Side-chain changes in an antibody against ParE

The starting design is an antibody Fv modelled against the plasmid stabilization system protein ParE from Hyphomicrobiales. Nothing here is measured: every structure and outcome is a computed prediction.

Target sequence: MRLRLTRTAARQLDHVLADIARHNPSGADAVRRRIGACLELLLRHPYAGQTTDRRGIRRIVVSPYPYIMTYRVGADEVIVRTIRHTARRPGA

Starting design: VH: QVQLVQSGAEVKKPGASVKVSCKASGYIFTFYSMHWVRQAPGQGLEWMGYIDLRNGKTKYNEKFKGKATMTSDTSASTAYMELSSLRSDDTAVYYCARVPQYAYFMDYWGQGTTVTVSS VL: DIVMTQSPSTLSASVGDRVTITCKASQSIKDYLAWYQQKPGKAPKLLISDASDLDSGVPSRFSGSGSGTEFTLTISSLQPDDFATYFCQQDYSDPLTFGQGTKLEIK

Predicted starting complex, target first:
Amino acid sequence: MRLRLTRTAARQLDHVLADIARHNPSGADAVRRRIGACLELLLRHPYAGQTTDRRGIRRIVVSPYPYIMTYRVGADEVIVRTIRHTARRPGA
Amino acid sequence: QVQLVQSGAEVKKPGASVKVSCKASGYIFTFYSMHWVRQAPGQGLEWMGYIDLRNGKTKYNEKFKGKATMTSDTSASTAYMELSSLRSDDTAVYYCARVPQYAYFMDYWGQGTTVTVSS
Amino acid sequence: DIVMTQSPSTLSASVGDRVTITCKASQSIKDYLAWYQQKPGKAPKLLISDASDLDSGVPSRFSGSGSGTEFTLTISSLQPDDFATYFCQQDYSDPLTFGQGTKLEIK
Repeated sequence: MRLRLTRTAARQLDHVLADIARHNPSGADAVRRRIGACLELLLRHPYAGQTTDRRGIRRIVVSPYPYIMTYRVGADEVIVRTIRHTARRPGA
Repeated sequence: QVQLVQSGAEVKKPGASVKVSCKASGYIFTFYSMHWVRQAPGQGLEWMGYIDLRNGKTKYNEKFKGKATMTSDTSASTAYMELSSLRSDDTAVYYCARVPQYAYFMDYWGQGTTVTVSS
Repeated sequence: DIVMTQSPSTLSASVGDRVTITCKASQSIKDYLAWYQQKPGKAPKLLISDASDLDSGVPSRFSGSGSGTEFTLTISSLQPDDFATYFCQQDYSDPLTFGQGTKLEIK
């Protein structure tokens, strides 16, 4: 089982961590470690996230932090598509 | 702004060594690996290997094992590549390029360092 | 090692033309394929990742397609800024390998 981030997800992760680190470097590191743990969970349990209204797209909350990752499960791979703050509204 | 700024051009004699630096700014250095790619004059691109900037682990293309040594200084946000026992066919431009953790693409590249080996 | 073969090696075209560059892998790499643009004296620049995902800031006239062993980069309406050398690169298996490059020249 492989795991990869799309370019969009990688850019979003970079922005999330940089925003936190601007004022709380240790907090950014804690969030990074929790995201890593969630990614390892998805490698072992690819279907642990909730289904969404988009075909083949699942989501998982990076608990206890206010971030959601969306991802797809392919043949022998997990593809993380987005990493966003939970406070952001989905399209109206 | 993500930037990778490499050290300047080097002219070396056969048998010497050279250490190329790649200084990173505008992002969290340890969340990436740093790859090194060479381009000999008039040739394509050749992957040399990488260093994981979080833990210092390296992986080398077998072709460059024993030739290249990749290191980093996290406090200076700088990656290094040292080439030993230089030969004329080591003449090339050497690029650093970052790869995000869990990703498979080189999203930002340094400007390149020309190393010329001549007697 | 996975050999990446680009065709053509050199392509002459005019502004406004539609051009297609092909990249073939010696074995399946799924969609673990990136495209880079390189201008003389400059570093390569990422255009496309994961075979078809356009990088931020890259003009929409660029597109990528393919999976498995055959991939294409298409420029729908060539602009003066697009004359460069293009490389494909696989990251499916170590060592990472690049195509030999396609030089896109003004006609």

Residues are numbered sequentially along each chain, not by an antibody scheme. The heavy chain's CDR-H3 lies along the target strand carrying Leu3 and Leu5, while CDR-H1 meets helical residues Asp14, Leu17 and Arg32. Aspartates from the two antibody chains pair with target Arg4, Arg7 and Arg11. Each variant is built on, and compared with, the best design so far, called the reference.

Heavy Arg54, in CDR-H2, sits near the like charge of target Arg32. How does predicted affinity change with heavy Arg54Tyr?

Result: It holds steady, and the reference stays. The tyrosine rests against target Arg32, which also gains a hydrogen bond from heavy Gln101. The apparent repulsion may cost little to begin with.

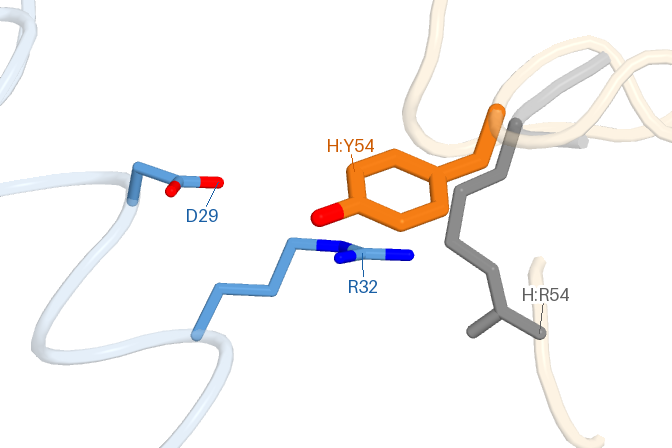
Heavy Arg54Tyr beside target Asp29 and Arg32, with the old side chain gray, the new one orange and target residues blue. The close-ups each come from a single predicted structure, whose polar contacts are dashed; the text goes by what most predictions agree on, which may be fewer bonds.

Heavy Ile28, in CDR-H1, lies against target Leu17, and light Lys30, in CDR-L1, hydrogen-bonds to the backbone of target Ala75. With heavy Ile28Lys/light Lys30Met, would the antibody be expected to hold on more firmly?

Result: No, far less firmly in the prediction, which cannot settle on a reliable pose. Putting a charge at a hydrophobic contact and removing a hydrogen-bond donor could each contribute.

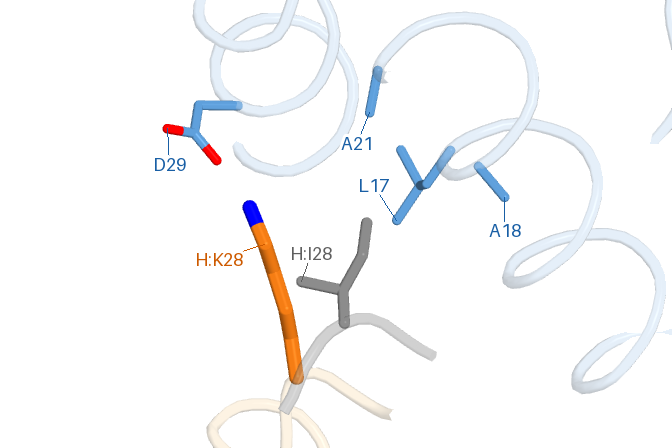
Heavy Ile28Lys with target Leu17, Ala18, Ala21 and Asp29.

Light Asp91, in CDR-L3, only grazes target Arg2. Would light Asp91Ser bind better or worse than the reference in the model?

Result: Predicted binding is better, and this becomes the reference. Serine makes no lasting target contact, so the contacts do not explain the gain.

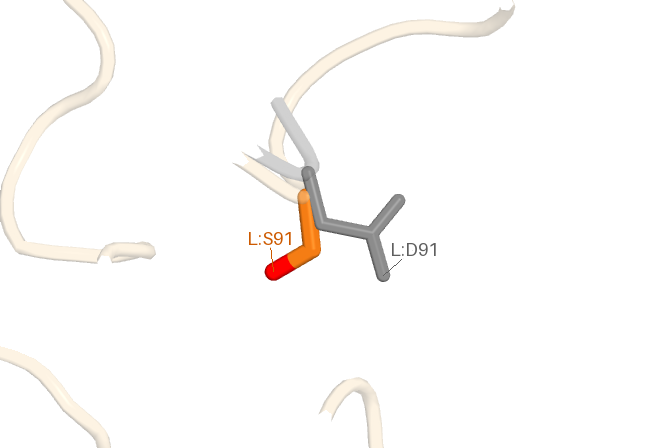
Light Asp91Ser, with no target residue near enough to show.

Light Tyr32, in CDR-L1, lies against target Arg4 and hydrogen-bonds to target Glu77. Suppose someone claims that light Tyr32Asn improves predicted binding. Agree or disagree?

Result: Disagree; it is predicted to bind worse. Asparagine hydrogen-bonds to target Arg2, Arg4 and Glu77 and still packs against Arg4. Other hydrogen bonds shift nearby, and light Tyr92 loses its packing against target Arg2. Extra polar contacts apparently cannot replace the ring.

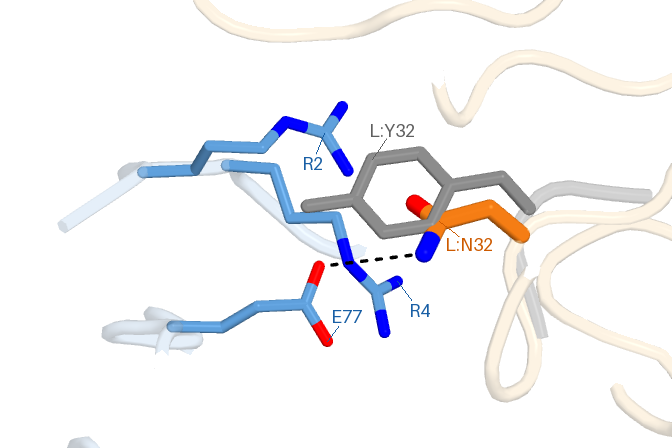
Light Tyr32Asn with target Arg2, Arg4 and Glu77.

Heavy Gln101, in CDR-H3, brushes target Leu5, while light Ser93, in CDR-L3, has no stable contact. What does heavy Gln101Leu/light Ser93Thr do to predicted affinity?

Result: It stays about level, and neither mutation is kept. Leucine finds no steady partner, and threonine just reaches target Arg2. A salt bridge appears between heavy Arg98 and target Asp14, without net benefit.

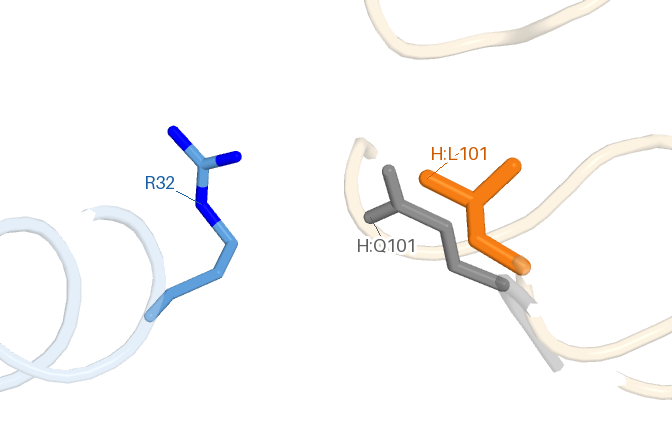
Heavy Gln101Leu with target Arg32.

Light Asp31, in CDR-L1, forms a salt bridge with target Arg4 but lies near acidic target Glu77; heavy Gln101 still skims target Leu5. Would heavy Gln101Gly/light Asp31Asn give a firmer modelled grip?

Result: No, the predicted grip is weaker. Asparagine hydrogen-bonds to Arg4, and glycine remains marginal at Leu5. Salt bridges appear elsewhere, but losing this one, or loosening CDR-H3 with glycine, may outweigh them.

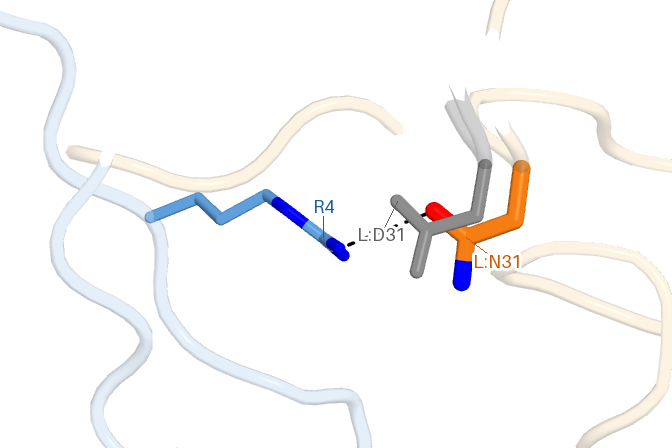
Light Asp31Asn with target Arg4.

Heavy Ala103, in CDR-H3, makes only faint contact with target Leu5. Should we expect heavy Ala103Asn to bind better or worse than the reference?

Result: Far worse, by prediction. Asparagine gains a hydrogen bond to the Leu5 backbone, but heavy Phe105 loses its packing against target Thr6. A larger, polar side chain here probably disturbs the loop's fit along the strand.

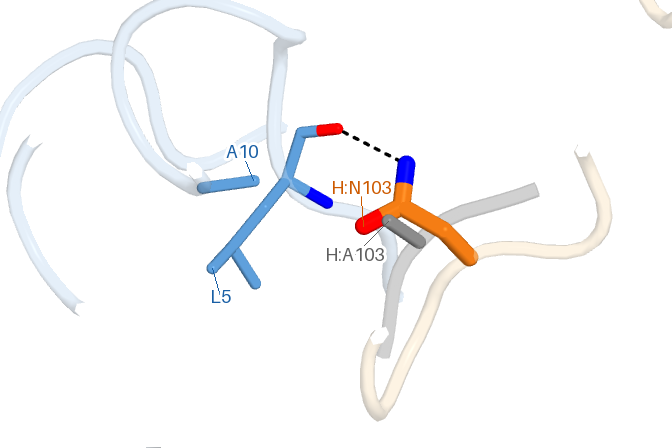
Heavy Ala103Asn with target Leu5 and Ala10.

Light Lys30 donates a hydrogen bond to the backbone of target Ala75. Would you agree that light Lys30Arg makes a better predicted binder?

Result: Disagree; it is computed to be about equal and is not kept. Arginine forms a salt bridge with target Glu77 but also approaches target Arg2, so attraction and repulsion may cancel.

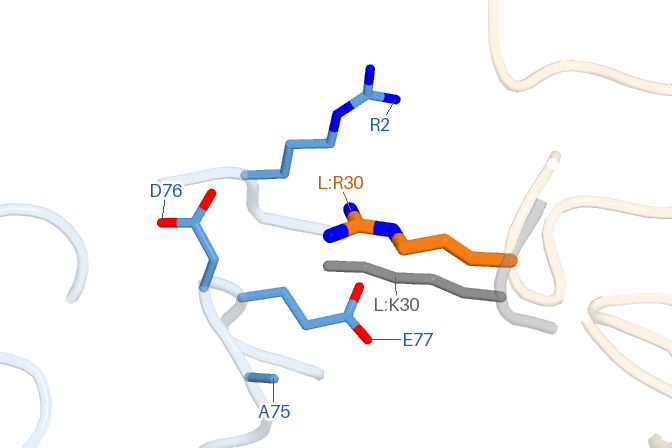
Light Lys30Arg with target Arg2, Ala75, Asp76 and Glu77.

Heavy Phe31, in CDR-H1, rests on target Leu17 and Arg32. How does predicted affinity respond to heavy Phe31Ile?

Result: It holds steady, leaving the reference unchanged. Isoleucine packs against the same residues, suggesting that this contact does not need an aromatic ring.

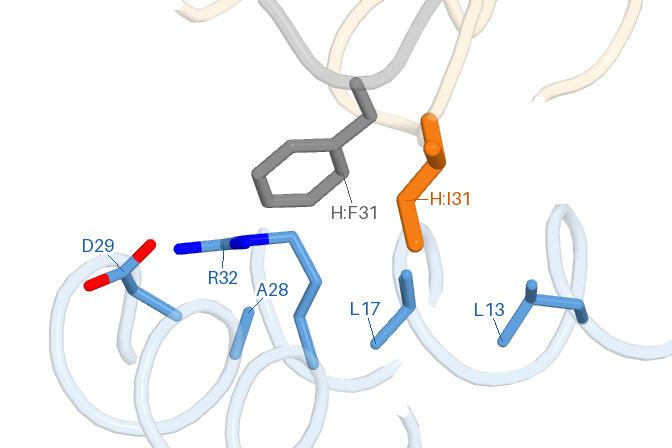
Heavy Phe31Ile with target Leu13, Leu17, Ala28, Asp29 and Arg32.

Heavy Thr30, also in CDR-H1, has no consistent target partner. Would the modelled antibody hold on more firmly with heavy Thr30Ile?

Result: No, the predicted hold is about as before, and threonine stays. Isoleucine only grazes target Asp29, a charged residue that likely offers little to a hydrophobic side chain.

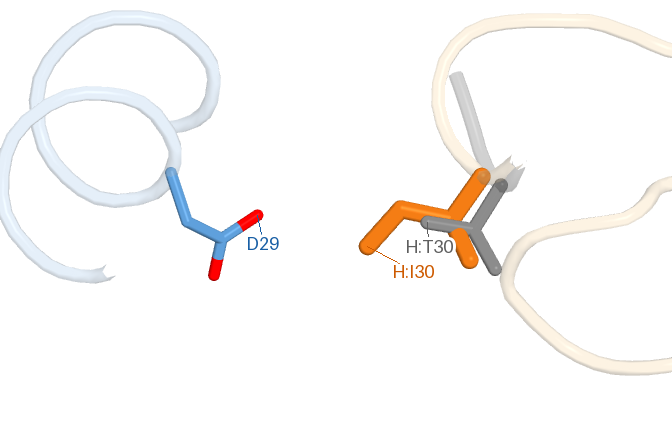
Heavy Thr30Ile with target Asp29.

Heavy Phe31 leans on target Leu17 and Arg32, and heavy Phe105, in CDR-H3, on target Thr6 and Arg7. Is heavy Phe31Asn/Phe105Glu predicted to bind better or worse?

Result: Neither; predicted binding is about the same, and the pair is not kept. Asparagine touches Leu17 and Arg32 only lightly, and glutamate has no steady contact. Heavy Arg54 gains a salt bridge to target Asp29, and heavy Tyr104 a hydrogen bond to the target Leu3 backbone. These gains may offset lost packing.

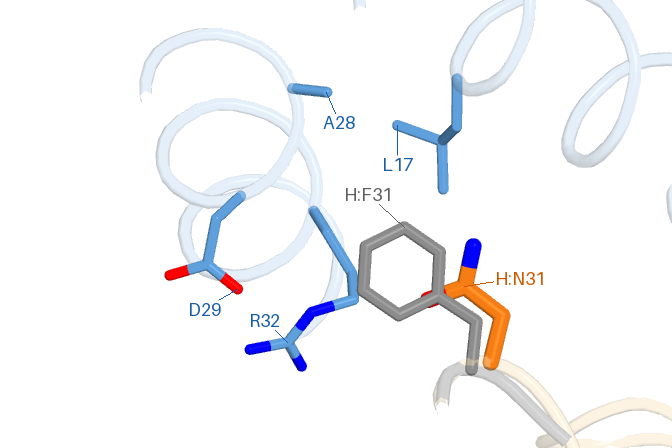
Heavy Phe31Asn with target Leu17, Ala28, Asp29 and Arg32.

Recall that light Tyr32 packs against target Arg4 and bonds to target Glu77. The claim is that light Tyr32Gln improves predicted binding. Agree or disagree?

Result: Disagree; modelled binding is far worse. Glutamine still lies against Arg4 but misses the Glu77 hydrogen bond, and light Tyr92 again loses its packing against target Arg2. Tyrosine seems to support its neighbours' fit as well as its own.

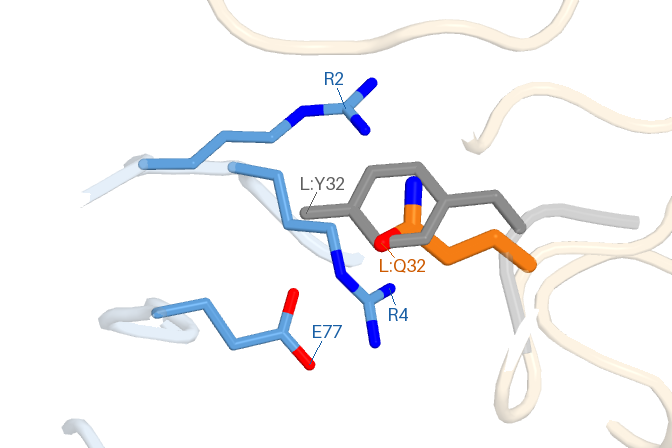
Light Tyr32Gln with target Arg2, Arg4 and Glu77.

Heavy Gln101 has only its glancing contact with target Leu5. What happens to predicted affinity with heavy Gln101Asp?

Result: It is essentially unchanged, and glutamine stays. Aspartate makes the same faint contact and no salt bridge. Even on an arginine-rich target, an added acid probably needs a well-placed partner.

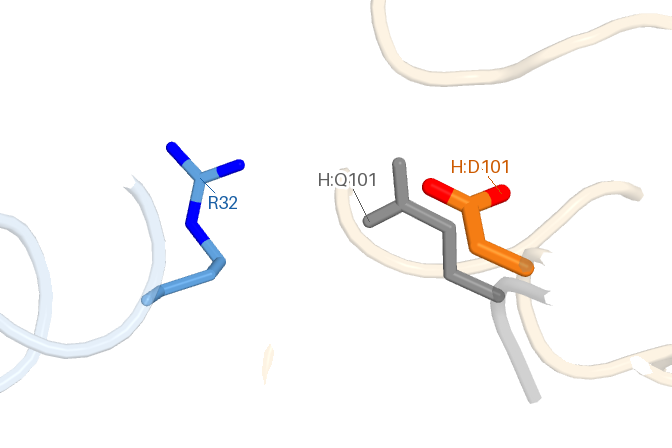
Heavy Gln101Asp with target Arg32.

Heavy Phe31 still sits against target Leu17 and Arg32. Would heavy Phe31Asn alone give a firmer predicted hold?

Result: Yes, the computed hold is firmer, and this becomes the reference. Asparagine merely brushes target Asp14, Leu17 and Arg32, but heavy Ile28 now packs against target Ala18, and heavy Tyr32 against target Asp14. A small polar residue may let CDR-H1 settle closer. This also suggests that heavy Phe105Glu cancels the benefit in the earlier pair.

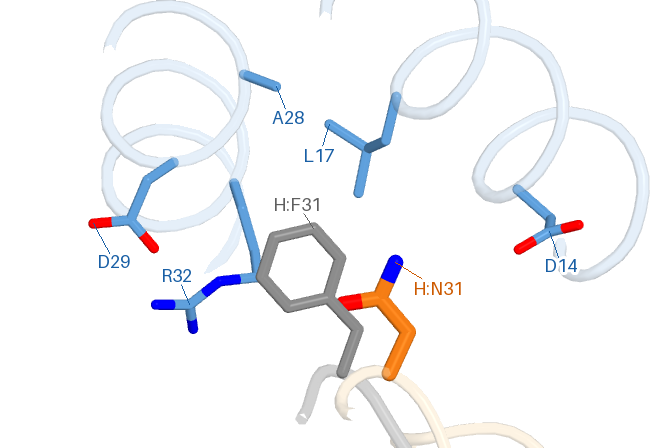
Heavy Phe31Asn with target Asp14, Leu17, Ala28, Asp29 and Arg32.

Heavy Asn31 now skims target Asp14, Leu17 and Arg32, while heavy Asp107, in CDR-H3, packs and forms a salt bridge with target Arg7. Would heavy Asn31Trp/Asp107Tyr bind better or worse in the model?

Result: Predicted binding is far worse. Tryptophan contacts target Leu13, Arg32, Ile35, Gly36 and Leu39, and tyrosine rests on Arg7 without the salt bridge. Heavy Ile28 and Pro100 lose their packing against target Ala18 and Ala10, respectively. Either added bulk or the lost charge pair could be responsible.

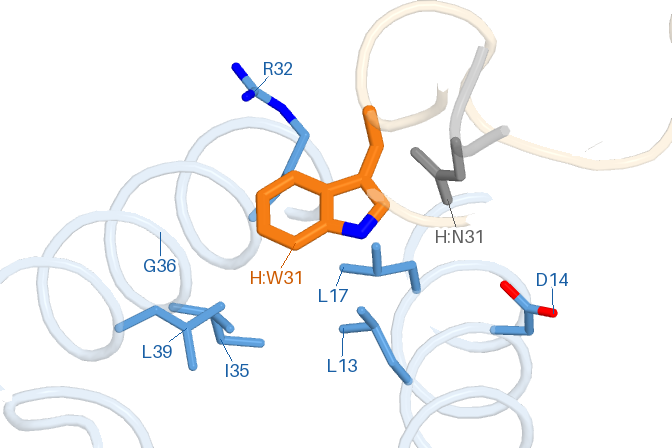
Heavy Asn31Trp with target Leu13, Asp14, Leu17, Arg32, Ile35, Gly36 and Leu39.

Light Lys30 bonds to the target Ala75 backbone, whereas light Leu96, in CDR-L3, has no steady target contact. Do you agree that light Lys30Ser/Leu96Trp should bind better in the model?

Result: Agree, it is predicted to bind better, and both mutations enter the reference. Serine just reaches target Glu77, and tryptophan has no lasting target contact. Less positive charge near the target's arginines, or better packing within the antibody, might help, but neither mutation is tested alone.

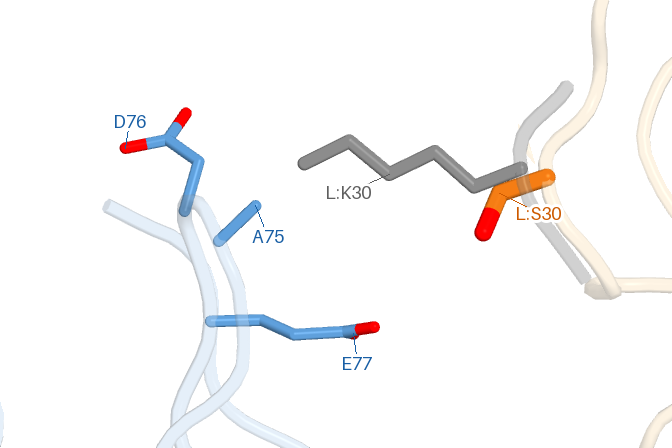
Light Lys30Ser with target Ala75, Asp76 and Glu77.

In this reference, light Tyr32 retains its contacts with target Arg4 and Glu77. How does light Tyr32Thr change predicted affinity?

Result: Predicted affinity falls. Threonine trades those contacts for a hydrogen bond to target Arg2, where packing by heavy Tyr104 replaces that of light Tyr92. As with asparagine and glutamine, a smaller polar residue seems unable to stand in for the ring.

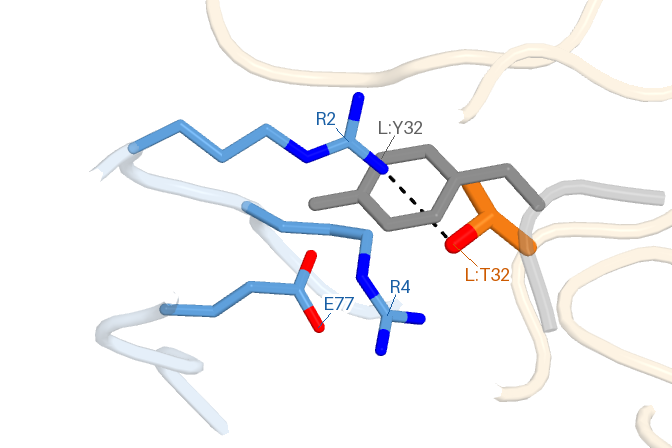
Light Tyr32Thr with target Arg2, Arg4 and Glu77.

Light Leu54, in CDR-L2, makes no persistent target contact. Would light Leu54Tyr be expected to tighten the hold?

Result: No, the modelled hold is about as firm as before, and leucine stays. Tyrosine grazes target Arg7, which also gains packing from light Leu46 and a hydrogen bond from the light Leu47 backbone. These added contacts bring no evident advantage.

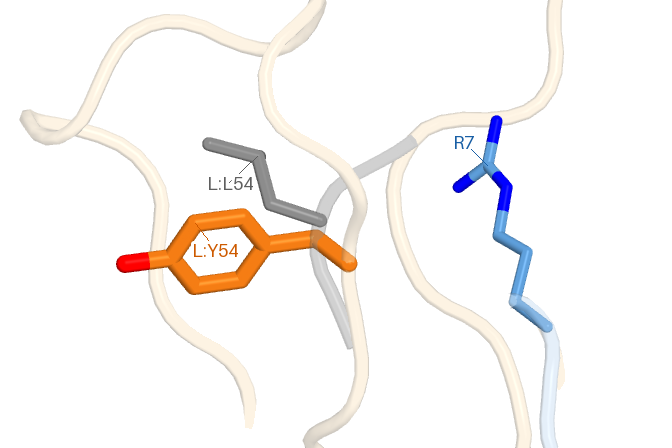
Light Leu54Tyr with target Arg7.

The best design overall carries heavy Phe31Asn and light Lys30Ser/Asp91Ser/Leu96Trp. It is predicted to bind far better than the start, with a confidently modelled interface.

Final design: VH: QVQLVQSGAEVKKPGASVKVSCKASGYIFTNYSMHWVRQAPGQGLEWMGYIDLRNGKTKYNEKFKGKATMTSDTSASTAYMELSSLRSDDTAVYYCARVPQYAYFMDYWGQGTTVTVSS VL: DIVMTQSPSTLSASVGDRVTITCKASQSISDYLAWYQQKPGKAPKLLISDASDLDSGVPSRFSGSGSGTEFTLTISSLQPDDFATYFCQQSYSDPWTFGQGTKLEIK

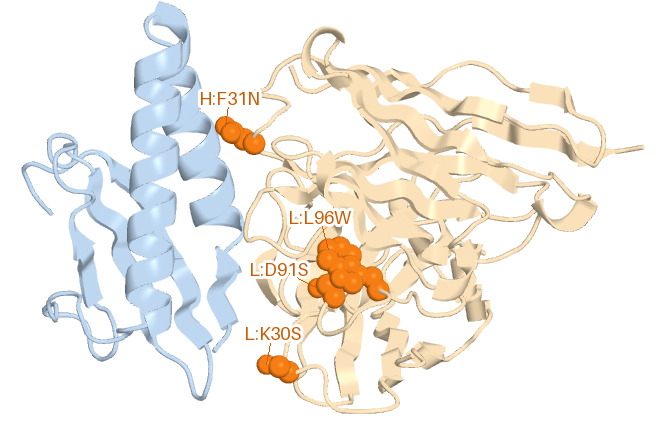
The whole final complex, with the target pale blue, the binder pale orange and side chains that differ from the start as orange spheres.

What, then, does ParE want from a binder? The predictions favor aromatic and acidic side chains around its arginines, since rings can lie against an arginine while carboxylates balance its charge. Light Tyr92 meets target Arg2. Light Tyr32 and heavy Tyr104 pack against target Arg4, which pairs with light Asp31 and Asp50. Heavy Phe105 and light Asp55 engage target Arg7.

The favored designs also cover hydrophobic patches. Heavy Tyr102 lies against target Leu3, Leu5 and Leu39 and bonds backbone to backbone with Leu5. Heavy Pro100 sits on target Ala10, and heavy Ile28 on target Leu17 and Ala18. Nearby, heavy Tyr32 and Arg54 supply polar partners for target Asp14 and Asp29.

Around these contacts, the predictions favor small residues: alanine at heavy 103, asparagine at heavy 31, serine at light 91, and serine at light 30 when paired with tryptophan at light 96. They argue against smaller polar replacements for light Tyr32 and against asparagine at heavy 103. Paired mutations suggest, less certainly, keeping heavy Ile28, Phe105 and Asp107 and light Asp31, and avoiding tryptophan at heavy 31. An extra hydrogen bond appears to be worth little here if it disturbs the packing around it.